Changes to a nanobody designed against human SPTBN5

The target was human spectrin beta chain, non-erythrocytic 5 (SPTBN5).

Target sequence: TPTMEGSLEFKQHLLPGGRQPSSSSWDSCRGNLQGSSLSLFLDERMAAEKVASIALLDLTGARCERLRGRHGRKHTFSLRLTSGAEILFAAPSEEQAESWWRALGSTAA

Starting nanobody, numbered sequentially along the chain: EVQVVESGGGLVQPGGSLRLSCAASGFTFSSGSYAMGWYRQAPGNQHERVAIITSGGSTNYPDSVKGRFTISRDNAKNTGYLQMNSLKSEDTAVYYCAARVDYTFSAIWDYWGQGTQVTVSS

A model of the two together, with the target as the first chain:
């Protein structure tokens, strides 16, 4: 099965129910896409040592969209979950953002 | 209904210590499905992750605070803590607590507090 992983920055833009968070910032992670699940680990050590992920996101029913570099980053895409939460991601390059977008879009569909 | 509320901020001299609290209401920290984090923002700076603790007890700190700050929780009191030692002027910021109360694929963080001010100054 296809696996995609790599460095990402992420920002929680909306909470479940579409609520605004009190604080929102870009943070770094290692993303790992397996099947319909996207795991986010805070660093390579946590990913490599099988330490619990900071998030395990179910992509079923989610929407993934490319963005035009909003919120202070250039190579961005968004992931809208059925909960109403929205997480923004930034990849290190446009090529990587496109790859993530395609992989997430085909998984979410 | 569900909220987390920070307390324990204040003015402290460099080299001093503070303990911040994050009191949860409307849910109970459980052994299986939550995480808690502390973030901070100084004027003119982006928000910065300060500490995270997962339900399994794993912790993560950026290098700027590693060895000085310790995140912990007391499930009996439904409260998380950030022990901040050897404080520096650079630690001056509003500190925010964040919680994930259900590890069910719904978000990274579910709830955020309103913040507590920490000022490190002579």
């Amino acid at each position: 099965t296809p696996t995609m992983e790599g460095s990402l920055e992420f920002k929680q833009h909306l909470l479940p129910g579409g609520r605004q968070p009190s604080s929102s910032s870009w943070d770094s992670c290692r993303g790992n896409l397996q099947g319909s699940s996207l795991s986010l680990f805070l660093d390579e050590r946590m990913a490599a040592e099988k330490v619990a992920s900071i998030a395990l996101l179910d992509l079923t029913g989610a929407r993934c969209e490319r963005l035009r570099g909003r919120h202070g980053r250039k190579h961005t895409f968004s992931l809208r979950l059925t909960s109403g939460a929205e997480i923004l991601f930034a990849a290190p390059s446009e090529e990587q953002a496109e790859s993530w977008w395609r992989a997430l879009g085909s998984t979410a569909a | 209904e569900v909220q987390v509320v920070e307390s324990g901020g204040g003015l402290v001299q460099p080299g001093g210590s503070l303990r911040l609290s994050c009191a949860a209401s409307g849910f109970t920290f459980s052994s299986g499905s939550y995480a808690m984090g502390w973030y901070r923002q100084a004027p003119g700076n982006q928000h910065e992750r300060v500490a995270i603790i997962t339900s399994g007890g794993s912790t993560n700190y950026p290098d700027s605070v590693k060895g000085r700050f310790t995140i912990s929780r007391d499930n009996a009191k439904n409260t998380g803590y950030l022990q901040m030692n050897s404080l520096k002027s650079e630690d001056t910021a509003v500190y925010y607590c964040a919680a994930r109360v259900d590890y069910t694929f719904s978000a990274i963080w579910d709830y955020w507090g309103q913040g507590t001010q920490v000022t490190v100054s002579s």

All structures and binding outcomes came from computed predictions of each variant's interface, not from measurements.

The first variant made the changes S31T/S55R/S106R in the starting nanobody. S106, in CDR3, hydrogen-bonded through its backbone to target S83, while S31 in CDR1 and S55 in CDR2 had no consistent contact. The modelled interface improved greatly, and this became the running best. R106 kept the backbone bond and also rested against target S83, whereas T31 and R55 formed no lasting contacts. The longer side chain at 106 may have helped, but the three changes were not separated.

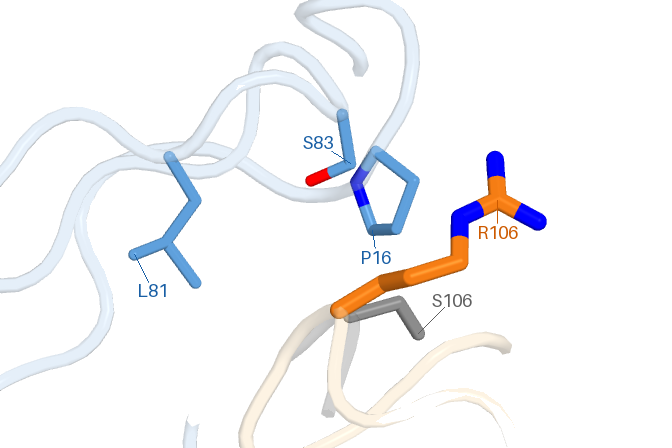
S106R near target P16, L81 and S83, with the old side chain in gray, the new one in orange and target residues in blue. Here and below, any dashes link polar atoms that lie close in one sampled model; the text follows the consensus of the predictions, so the two can differ.

R106W/D110A replaced that arginine beside target S83 along with CDR3 residue D110, whose backbone hydrogen-bonded to target R19. The variant was expected to be a far weaker binder and was dropped. It could not be placed reliably on the target, so its contacts offered no explanation. Either the bulky indole or the loss of the aspartate could have disturbed the loop.

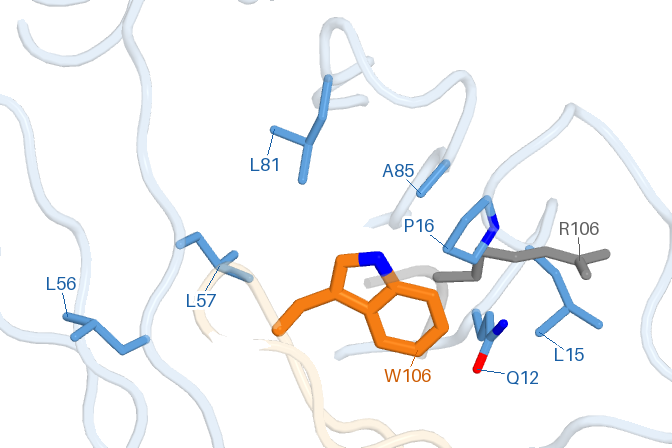
R106W, with the old binder laid onto the new pose, near target Q12, L15, P16, L56 and L57.

G32S/Y103T altered a CDR1 and a CDR3 residue, neither in regular contact with the target. The pair was predicted to be tolerated without benefit, and the running best stood. Neither new residue engaged the target. Binder R106 gained a salt bridge to target D58, but binder R100 lost its hydrogen bond to the backbone of target I54, among other shifts that may have cancelled out.

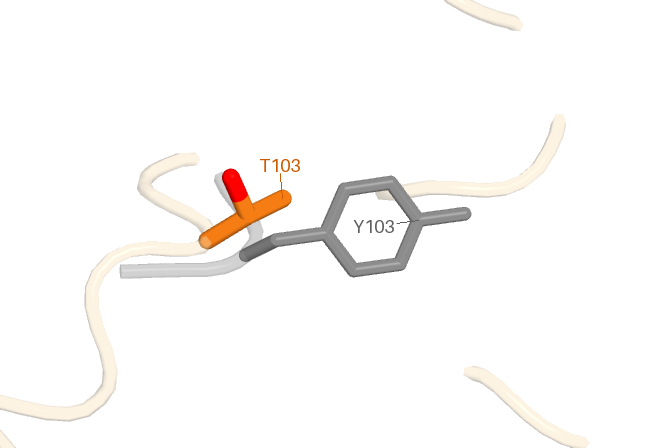
Y103T, with no target residue close enough to be drawn.

I52F/S58Y put two aromatic residues into CDR2, where I52 lay against target L42 and I54, and S58 only grazed target V51 and A52. These changes were expected to enhance affinity and were carried forward. F52 kept the same partners, while Y58 settled against target M46, V51 and A52. The tyrosine ring plausibly covered a nonpolar patch that serine was too short to reach well, although it was never tested alone.

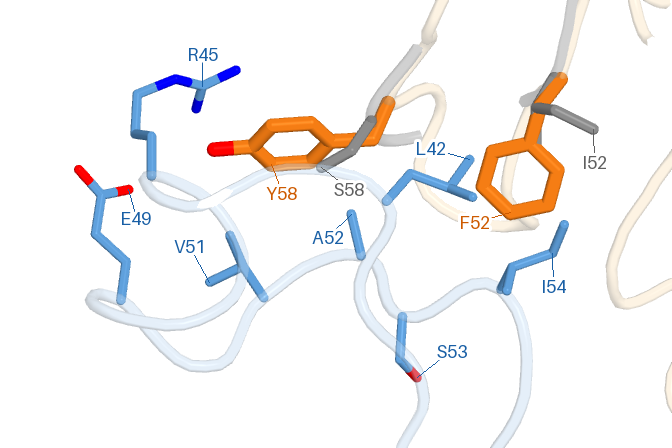
I52F/S58Y among target residues including L42, V51, A52 and I54.

I108L changed a CDR3 residue that touched target F10, Q12, I54 and I87 and hydrogen-bonded through its backbone to Q12. It was predicted to be severely damaging, so isoleucine stayed. Leucine preserved the backbone bond and most neighbors, but met target A55 instead of I87. Since the two side chains are equal in size and similarly hydrophobic, shape was the likely cause: isoleucine branches nearer the backbone and seemed to fit these target strands better.

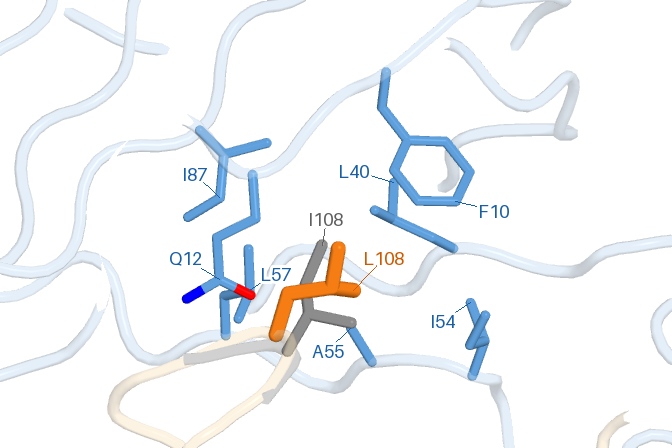
I108L beside target F10, Q12, I54, A55 and I87.

F29L/T54V combined a change at CDR1 residue F29, which had no stable target contact, with one at CDR2 residue T54, which leaned on target A52. The modelled interface deteriorated, and the pair was set aside. V54 still touched A52, but the binder's framework residue H47 lost its hydrogen bond to target S23, and binder W112 lost contact with target S22. A phenylalanine at this point in CDR1 often supports the loop from within, so an indirect effect was possible.

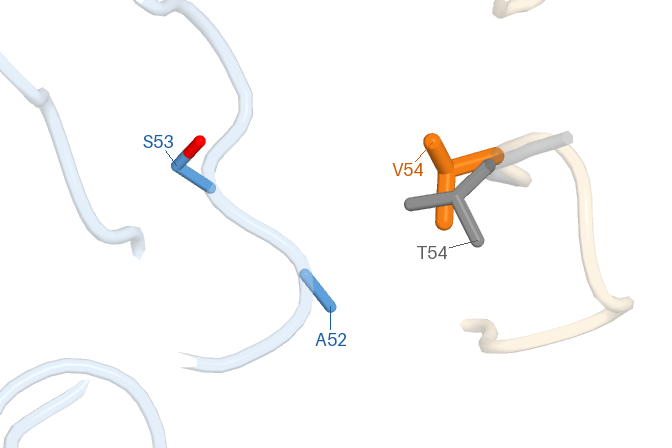
T54V next to target A52 and S53.

T28S/Y34M/F105Y altered two CDR1 residues without persistent contacts, plus F105 in CDR3, which lay on target L56 and L57 and shared a backbone-to-backbone hydrogen bond with D58. Expected to be a stronger binder, this variant became the running best. Y105 retained the L56 contact and the backbone bond but no longer touched L57, and binder framework residue Y39 came against target S23. These small shifts did not clearly explain the gain or single out one change.

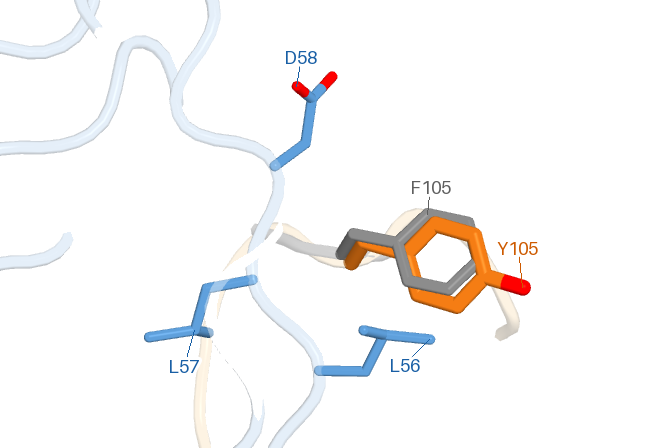
F105Y alongside target L56, L57 and D58.

T54V was then made alone, at the threonine touching target A52. Predicted affinity was essentially unchanged, and the running best was kept. Valine, which has a methyl in place of threonine's hydroxyl, made the same contact, suggesting that the hydroxyl contributed little here.

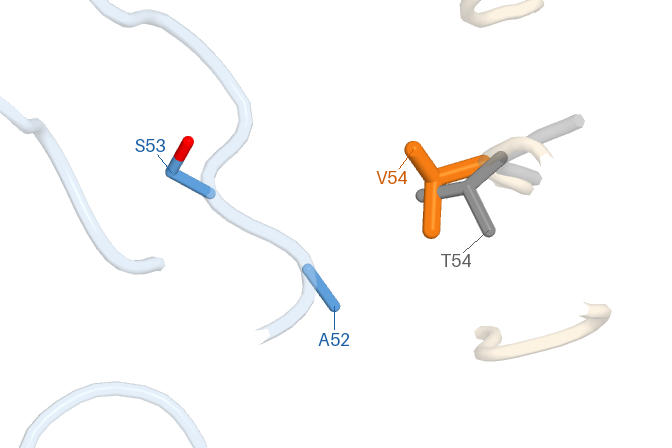
T54V with target A52 and S53.

Y105W/W109N changed two CDR3 aromatics. Y105 contacted target L56 and the D58 backbone, while W109 covered target I54 and hydrogen-bonded through its backbone to target Q12. The pair was expected to reduce affinity sharply and was discarded. No dependable binding arrangement emerged. A small polar asparagine would cover the hydrophobic I54 poorly, although the larger ring at 105 could also have been responsible.

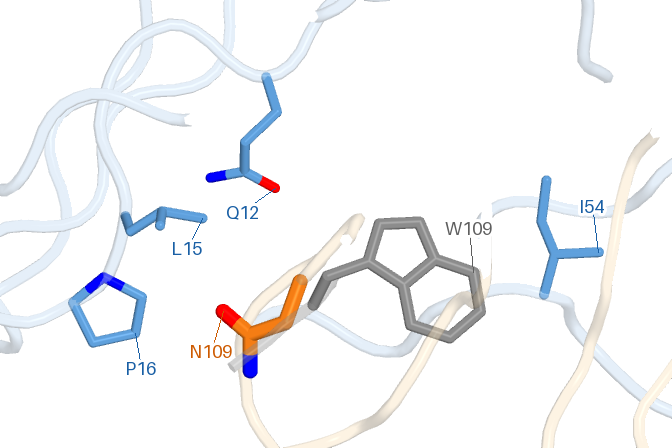
W109N near target Q12, L15, P16 and I54.

M36V/T54V paired the change beside target A52 with one at CDR1 residue M36, which made no sustained target contact. This was predicted to be damaging and was not adopted. V54 stayed on A52, while binder Y39 lost target S23 and binder H47 rearranged its bonds along target S23 to S25. Because T54V alone had been neutral in the same design, M36V was the likely cause, perhaps through altered packing inside the nanobody.

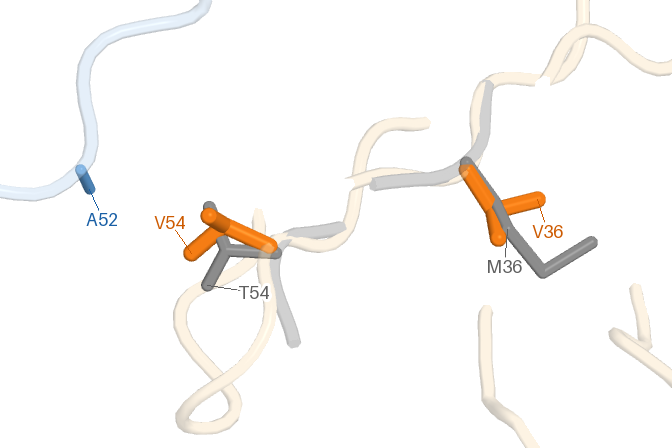
M36V/T54V shown with target A52.

F29L/T54V was tried again on the current running best, where F29 still lacked a regular partner and T54 still met target A52. The variant was expected to be a weaker binder, leaving the running best in place. V54 held its contact, but binder Y39 and Y58 parted from target S23 and M46, respectively. Comparison with T54V alone pointed to F29L, consistent with a structural role for the phenylalanine.

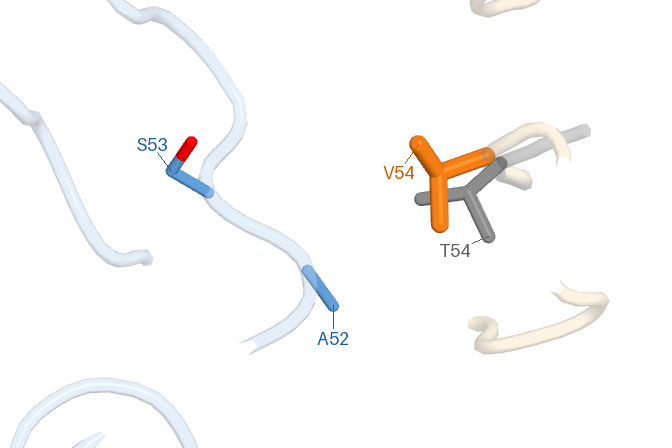
T54V close to target A52 and S53.

F52T/T54V changed two neighboring CDR2 side chains: F52, which spanned target L42, S53 and I54, and T54, on target A52. The modelled interface improved slightly, and both changes entered the running best. T52 touched only target I54, while binder V54 now reached target I54 as well as A52. Removing the ring may have let valine move closer to this hydrophobic residue, which would fit its lack of benefit beside F52.

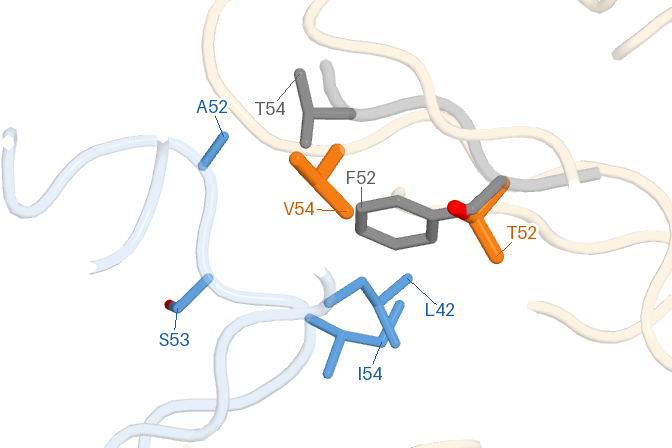
F52T/T54V facing target L42, A52, S53 and I54.

Y105V/R106Y/D110Q replaced three CDR3 residues whose backbones hydrogen-bonded to target D58, S83 and R19, respectively. Y105 also touched target L56, and R106 rested on S83. The set was predicted to be tolerated, with no gain, and was not carried forward. V105 and Y106 kept those contacts and both pressed against D58, with Y106 adding a hydrogen bond to it. Q110 lost the R19 bond and only brushed target L15 and P16. Gains may have offset that loss, and backbone bonding probably made 105 and 106 less dependent on a particular side chain.

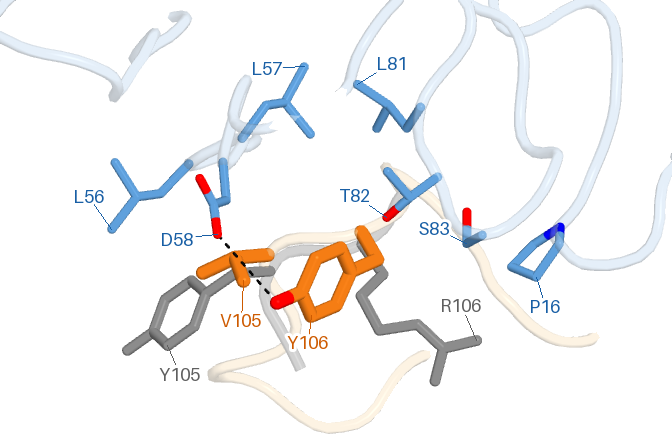
Y105V/R106Y near target residues including L56, D58, T82 and S83.

A107Y changed the CDR3 alanine that sat against target P16. The modelled interface deteriorated drastically, and alanine was retained. The variant's position on the target was too uncertain for contacts to be assigned. Most likely there was no room for a tyrosine ring without displacing the loop and the backbone hydrogen bonds on either side.

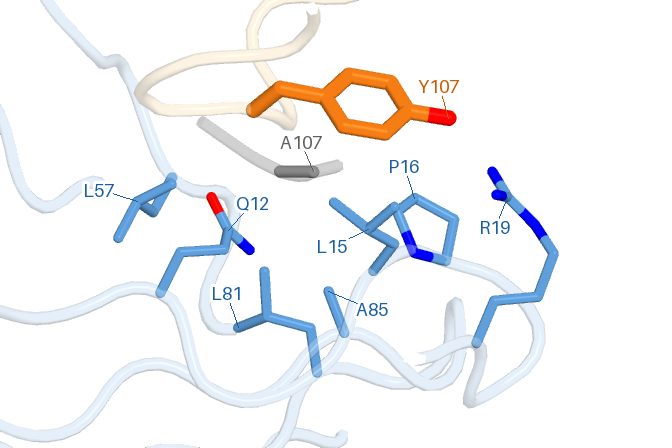
A107Y amid target residues including Q12, L15, P16, L57 and L81.

The best design overall was the one produced by F52T/T54V. It differed from the start by T28S/S31T/Y34M/I52T/T54V/S55R/S58Y/F105Y/S106R, had a confidently modelled interface, and was expected to be a far stronger binder than the starting nanobody.

Final sequence: EVQVVESGGGLVQPGGSLRLSCAASGFSFSTGSMAMGWYRQAPGNQHERVATIVRGGYTNYPDSVKGRFTISRDNAKNTGYLQMNSLKSEDTAVYYCAARVDYTYRAIWDYWGQGTQVTVSS

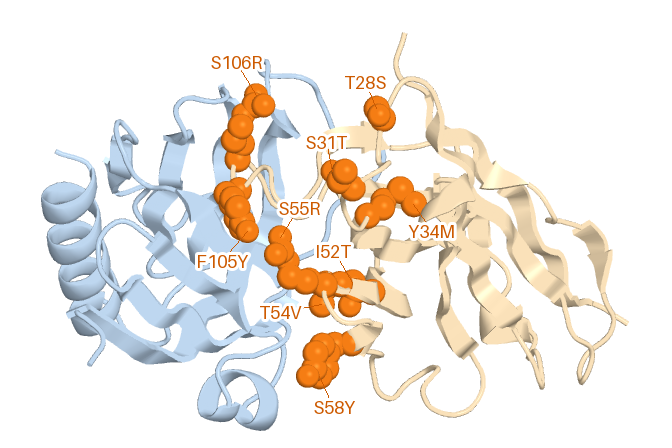
The whole final complex, with the target in pale blue, the binder in pale orange and side chains that differ from the start as orange spheres.

Against this target, the predictions favored a binder whose CDR3 residues 105 to 110 formed backbone hydrogen bonds to target D58, S83, Q12 and R19. The clearest preferences were a small alanine at 107 against target P16 and isoleucine at 108 against target F10 and I87. Tryptophan at 109, over target I54, probably mattered too, though it was never changed alone. Positions 105, 106 and 110 were more permissive, accepting valine, tyrosine and glutamine together.

In CDR2, the predictions favored designs with tyrosine at 58 over target M46 and A52 and, by a slight margin, compact threonine and valine at 52 and 54 around target I54. The framework also carried part of the modelled interface, although it was not varied: binder Y39, H47, Y96 and W112 gathered along the target loop from P21 to S25, and binder R49 formed a salt bridge with target D27.

The predictions argued against a bulky ring at 107, leucine at 108, and the pairs R106W/D110A and Y105W/W109N. They also favored keeping binder F29 and M36, where smaller replacements made alongside T54V lowered expected affinity even though neither position consistently touched the target.